The target is a transcriptional regulator.

Target sequence: MSIKPGSIVEMLELGPEPIDPKLALYYAPGTQHRVIGYDPVTWEVELINPDNGSEDPGDGVTFFPGEYKLIVE

Starting nanobody, numbered sequentially along its chain: EVQLVESGGGLVQPGGSLTLSCAASGSSISGYRMAWYRQAPGKKRELVAGITRDGTAVYMDSVKGRFTISRDNAKNSVYLQMNSLRAEDTAVYYCTAGNRYKPPFTGKGYWGQGTLVTVSS

Predicted complex (target, then binder):
Amino acid sequence: MSIKPGSIVEMLELGPEPIDPKLALYYAPGTQHRVIGYDPVTWEVELINPDNGSEDPGDGVTFFPGEYKLIVE
Amino acid sequence: EVQLVESGGGLVQPGGSLTLSCAASGSSISGYRMAWYRQAPGKKRELVAGITRDGTAVYMDSVKGRFTISRDNAKNSVYLQMNSLRAEDTAVYYCTAGNRYKPPFTGKGYWGQGTLVTVSS
Repeated sequence: MSIKPGSIVEMLELGPEPIDPKLALYYAPGTQHRVIGYDPVTWEVELINPDNGSEDPGDGVTFFPGEYKLIVE
Repeated sequence: EVQLVESGGGLVQPGGSLTLSCAASGSSISGYRMAWYRQAPGKKRELVAGITRDGTAVYMDSVKGRFTISRDNAKNSVYLQMNSLRAEDTAVYYCTAGNRYKPPFTGKGYWGQGTLVTVSS
């Protein structure tokens, strides 16, 4: 996969790892989000957290393989 | 909040083995993804191995088949078994804990102080 900051992902059903309910609505299945970070070993993606709006690495919310699909590289 | 303390580093010959341990306190590790990172002199930190809350492990390519990560939630501990050690495995090894909001791959999350592994004749 060729995921990088600036890629667009579409959310799928989230797995069991806890997430705040308000954020779960923001990242509901079918919504699209721009990637601000990713780990090429684990394939975790970091998306903007709407509570802070920051694109700084580490300020976002991370999602696991299977919780998203790549739409735009 | 969780505090992490690594142990088990030392000097070992090529082909040797070491077990690194990570003891956690302050909170249960059961809620966290755990991982080992390493940093060699003059290089960036790199993920060595990670293990999910339910025990699924991932490894960087260069250590697959040689290293094994495990977790024991009852003992609040994480381990890295390192076999067939090579000179390029020389580094400070860090235990980390993370979740959706604290992604260690960006330098966030909880990090131990590190334990030095030296592989040398």

All structures here were computed, and every statement about binding is a prediction drawn from them, not a measurement.

## Step 1: Positions 33 and 100

The nanobody received asparagine in place of Arg33 in CDR1 and lysine in place of Arg100 in CDR3. Arg33 had formed a salt bridge with target Glu44 and touched Phe64. Arg100 had paired with target Glu67, hydrogen-bonded to the backbone of Glu17, Pro18 and Thr62, and lain against Ile19, Val61 and Phe63.

The calculation strongly disfavored the pair, and no reliable binding pose emerged. Lysine keeps the charge but lacks arginine's spread of hydrogen-bond donors, which may have mattered, though neither swap was isolated.

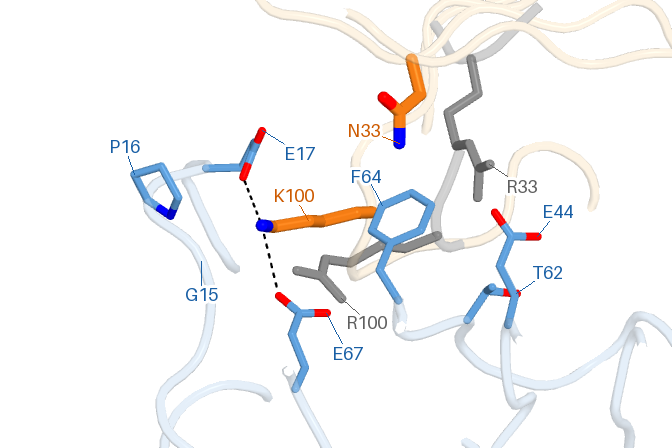
Asparagine in place of Arg33 and lysine in place of Arg100, with old side chains gray, new ones orange, and target residues including Glu17, Glu44 and Glu67 blue. Each close-up shows one of several predicted models, with close polar atoms joined by dashes; the discussion ignores those that don't recur across predictions.

## Step 2: Positions 53 and 59

CDR2 took histidine in place of Arg53, which had rested on target Pro18, and valine in place of Tyr59, which had grazed target Val41.

By the model, this variant was less likely to bind than the starting design. Its placement was too uncertain to show why.

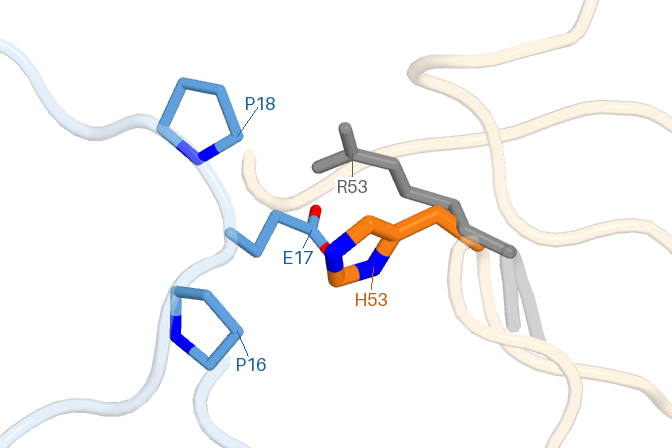
Histidine in place of Arg53, near target Pro16, Glu17 and Pro18.

## Step 3: Position 105

Leucine went in place of Phe105, a CDR3 residue that had lain against target Gly37, Tyr38, Asp39 and Thr62.

The swap was expected to reduce affinity sharply, and it yielded no dependable complex. A branched side chain may fit poorly where a flat ring had sat.

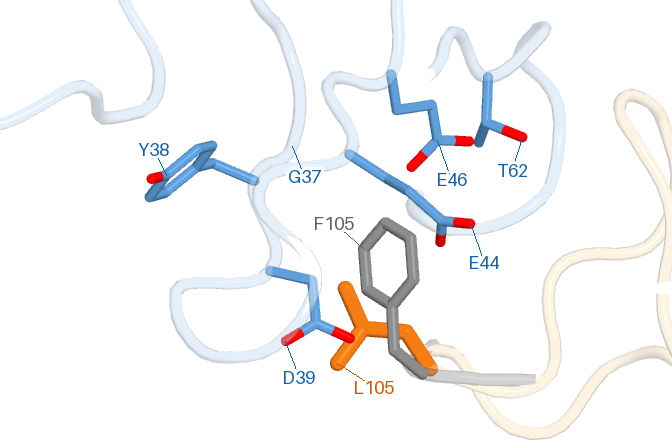
Leucine in place of Phe105, near target Gly37, Tyr38, Asp39 and Thr62.

## Step 4: Position 100

Valine was tried in place of Arg100, the partner of target Glu67 and of the backbone around Glu17 and Thr62.

Binding became far less likely, by the model, which could not settle on a pose. Valine's short, nonpolar side chain presumably could replace neither the salt bridge nor the hydrogen bonds.

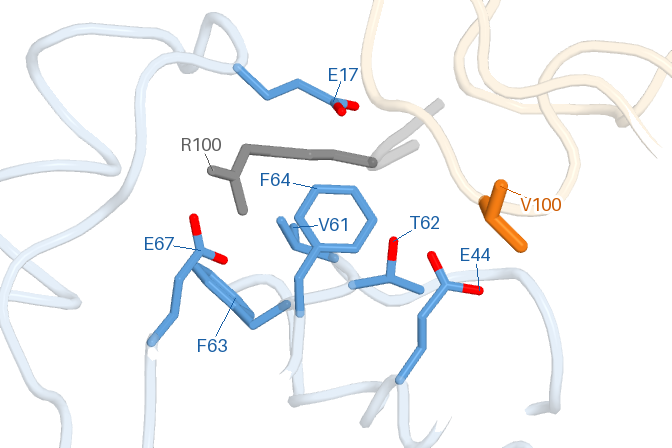
Valine in place of Arg100, overlaid on the earlier design's pose beside target Glu17, Thr62 and Glu67.

## Step 5: Position 105

Alanine in place of Phe105 removed the ring that had met target Gly37 to Asp39 and Thr62.

The calculation disfavored it, so the starting design remained the current lead. Ala105 only brushed target Asp39, and the lost packing probably outweighed new hydrogen bonds from binder Arg53 and Lys108. Alanine nevertheless cost less than leucine, so size alone did not explain this position.

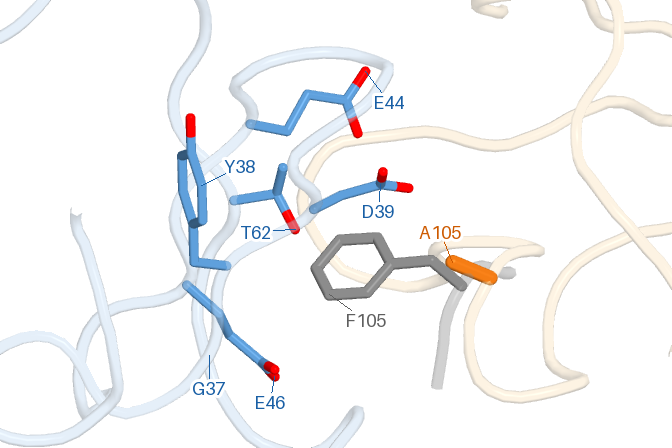
Alanine in place of Phe105, near target Tyr38, Asp39 and Thr62.

## Step 6: Positions 52 and 53

CDR2 received arginine in place of Thr52, which had no stable target contact, and isoleucine in place of Arg53, which had touched target Pro18.

Together they were expected to enhance affinity, and this design became the current lead. Arg52 reached target Phe64, Ile53 settled against Pro16 and Glu17, and binder Phe105 added contact with Glu44. The broader packing probably helped, though this step could not divide the credit.

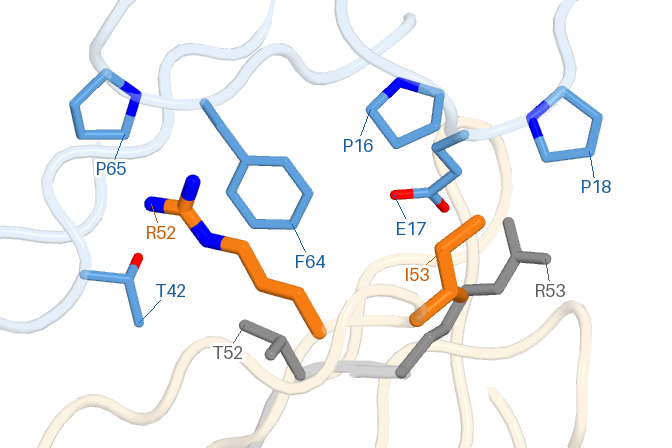
Arginine in place of Thr52 and isoleucine in place of Arg53, near target Pro16, Glu17 and Phe64.

## Step 7: Positions 52 and 105

Threonine returned in place of Arg52, which had touched target Phe64, alongside leucine in place of Phe105, which had covered target Tyr38, Asp39, Glu44 and Thr62.

Against the current lead, the calculation heavily disfavored this variant and gave no trustworthy pose. The result echoed leucine alone in step 3, although losing Arg52 may have contributed.

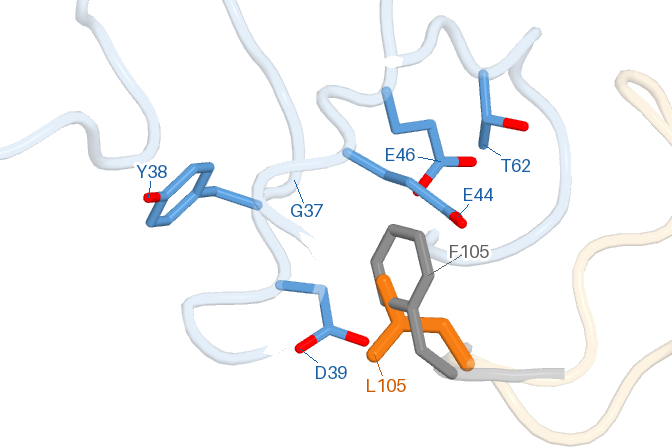
Leucine in place of Phe105, near target Tyr38, Asp39, Glu44 and Thr62.

## Step 8: Position 105

Next came methionine in place of Phe105, against the same target patch of Tyr38, Asp39, Glu44 and Thr62.

This swap was expected to reduce affinity. Met105 touched target Gly37, Tyr38 and Asp39 but missed Glu44 and Thr62, and binder Lys108 lost its salt bridge to Asp59. A flexible chain apparently covered this surface less well than a ring.

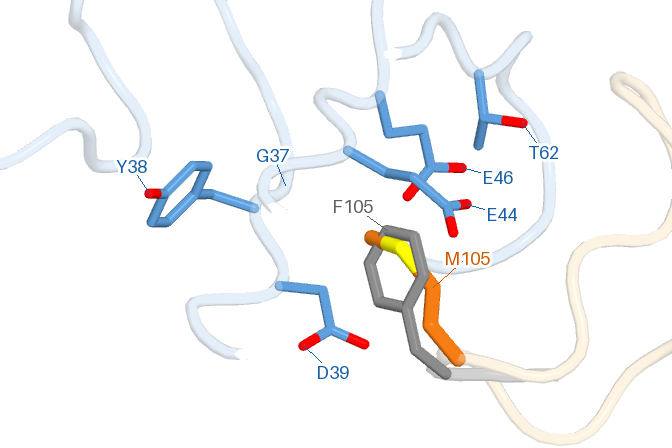
Methionine in place of Phe105, near target Gly37, Tyr38 and Asp39.

## Step 9: Position 52

Serine was put in place of Arg52, which had leaned on target Phe64.

The model judged the variant less likely to bind. Ser52 merely skimmed target Glu17, and binder Arg33, Pro103 and Phe105 lost contacts with Thr62 or Glu44. This suggested that arginine's long reach mattered in its own right.

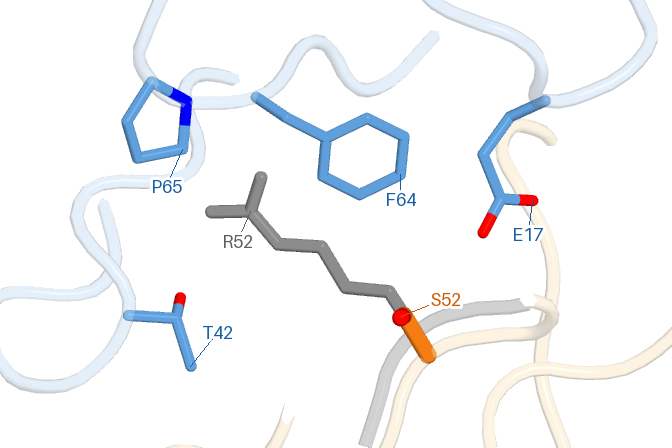
Serine in place of Arg52, near target Glu17 and Phe64.

## Step 10: Position 33

Threonine went in place of Arg33, which in the current lead paired with target Glu17 and Glu44, hydrogen-bonded to Thr62 and touched Phe64.

Expected affinity was essentially unchanged, and the swap was not kept. Thr33 still met target Phe64, while binder Arg52 gained salt bridges to Glu17 and Glu67, perhaps compensating for the missing charge.

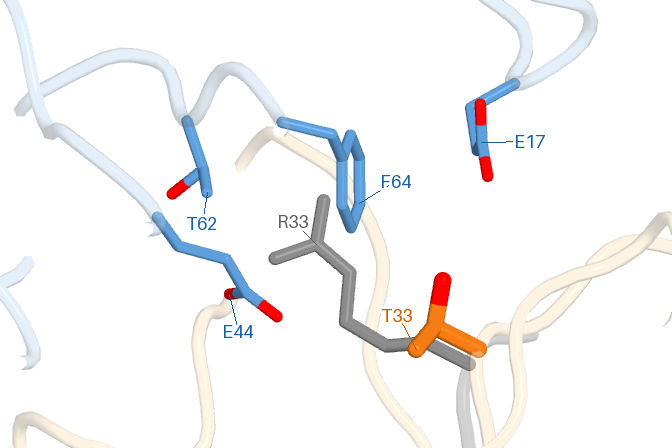
Threonine in place of Arg33, near target Glu17, Glu44, Thr62 and Phe64.

## Step 11: Position 53

Lysine was tried in place of Ile53, which had nestled against target Pro16 and Glu17.

The swap was disfavored by the calculation. Lys53 made only glancing contact with target Glu17 and Pro18. Despite the nearby acid, this position seemed to reward nonpolar packing over positive charge.

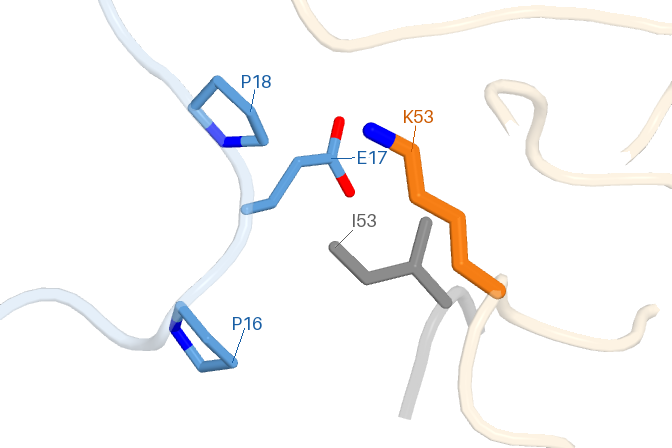
Lysine in place of Ile53, near target Pro16, Glu17 and Pro18.

## Step 12: Positions 54 and 99

Serine in place of Asp54 in CDR2 came with threonine in place of Asn99 in CDR3. Asp54 had lightly touched target Pro16, and Asn99 had grazed Glu17 and Thr62.

The pair was expected to reduce affinity and was dropped. Both new residues kept those faint contacts, while binder Ile53 slipped off target Pro16. The contacts offered no clear explanation.

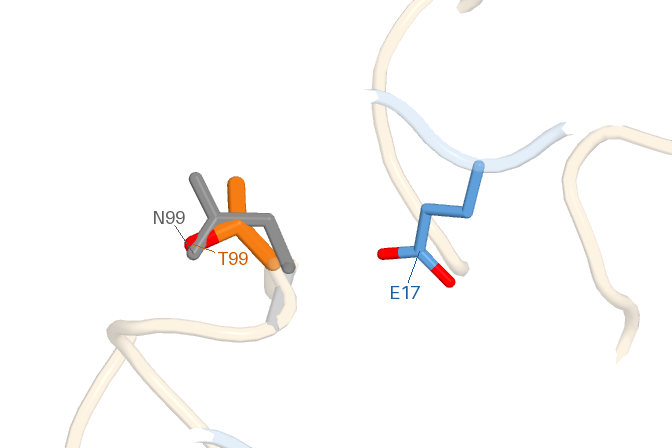
Threonine in place of Asn99, near target Glu17.

## Step 13: Position 103

CDR3 took glutamine in place of Pro103, which had sat against target Thr62.

The calculation favored this swap, and it joined the current lead. Gln103 stayed on Thr62 and hydrogen-bonded to target Glu44, while binder Phe105 reached Val45 and binder Thr106 met Glu46. The likely advantage was an amide able to donate hydrogen bonds, which proline cannot do.

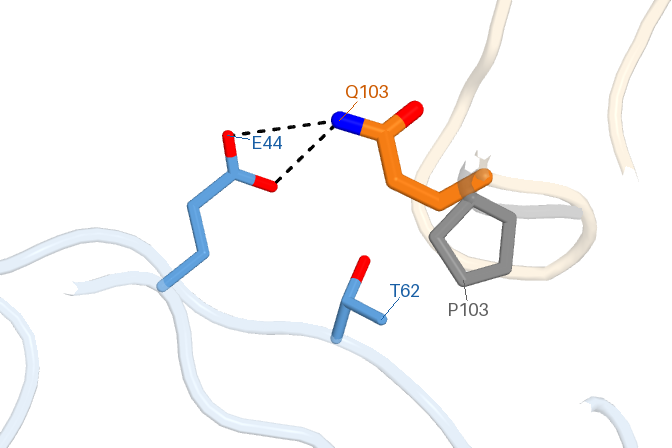
Glutamine in place of Pro103, near target Glu44 and Thr62.

## Step 14: Position 102

Serine went in place of Lys102, a CDR3 residue without lasting target contact.

By the model, the variant was more likely to bind, and it became the current lead. Ser102 also stayed off the target. However, binder Arg52 gained salt bridges to target Glu17 and Glu67 and a hydrogen bond to the Pro65 backbone, while binder Arg33 released Glu17 and Thr62. The effect was presumably indirect.

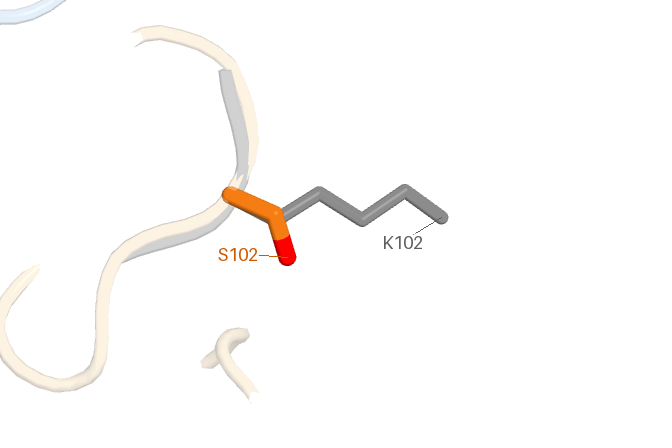
Serine in place of Lys102, with no target residue close enough to be drawn.

## Step 15: Positions 106 and 108

CDR3 received aspartate in place of Thr106 and glycine in place of Lys108. Thr106 had touched target Glu46, while Lys108 had paired with target Asp59 and hydrogen-bonded to the Gly58 backbone.

These swaps were expected to reduce affinity greatly. Asp106 touched target Gly58 but sat near the similarly charged Glu46, Gly108 made no stable contact, and binder Gln103 lost its hydrogen bonds. Repulsion and the missing salt bridge were both plausible causes, and they could not be separated.

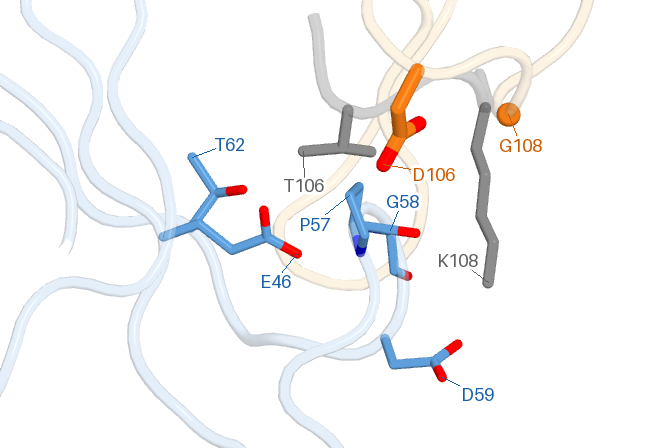
Aspartate in place of Thr106 and glycine in place of Lys108, near target Glu46, Gly58 and Asp59.

## Step 16: Position 105

Alanine was again put in place of Phe105, which now spanned target Tyr38, Asp39, Glu44, Val45, Glu46 and Thr62.

The calculation disfavored the swap, and the current lead stood. Ala105 held no steady contact, and binder Arg52, Arg100 and Gln103 lost polar interactions, suggesting that the ring also steadied the wider interface.

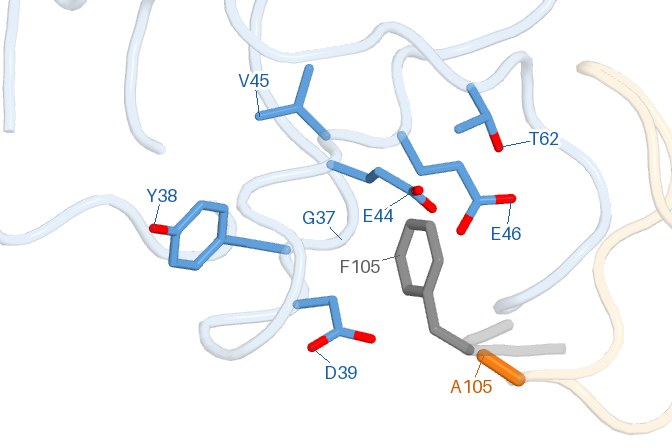
Alanine in place of Phe105, near target Tyr38, Asp39, Val45 and Glu46.

## What the predictions favored

The best design came from step 14, carrying Arg52, Ile53, Ser102 and Gln103. Its interface was confidently modeled, and it was predicted to be far more likely to bind than the start.

Final sequence: EVQLVESGGGLVQPGGSLTLSCAASGSSISGYRMAWYRQAPGKKRELVAGIRIDGTAVYMDSVKGRFTISRDNAKNSVYLQMNSLRAEDTAVYYCTAGNRYSQPFTGKGYWGQGTLVTVSS

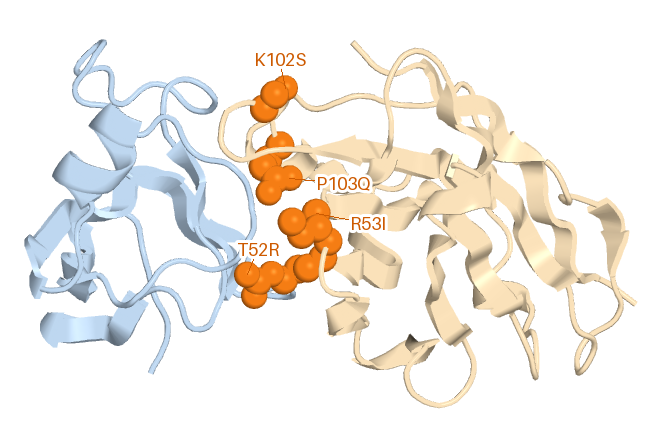
The final complex, with the target pale blue, the nanobody pale orange, and side chains that differ from the start as orange spheres.

On this acidic surface, the predictions favored well-placed positive charges: binder Arg100 for target Glu17, Glu67 and the nearby backbone, Arg52 for the same acids and Phe64, and probably Lys108 for Asp59. They also favored an aromatic ring at binder position 105, nonpolar packing at 53, a hydrogen-bonding amide at 103, and serine over lysine at 102. Binder Tyr101 rested on target Leu23 and Val61 but was never varied, and position 33 tolerated threonine with Arg52 present.

The changes to avoid, by the model, were shortening Arg52 or Arg100, replacing Phe105 with a nonaromatic residue, putting lysine at 53, and combining an acid at 106 with the loss of Lys108.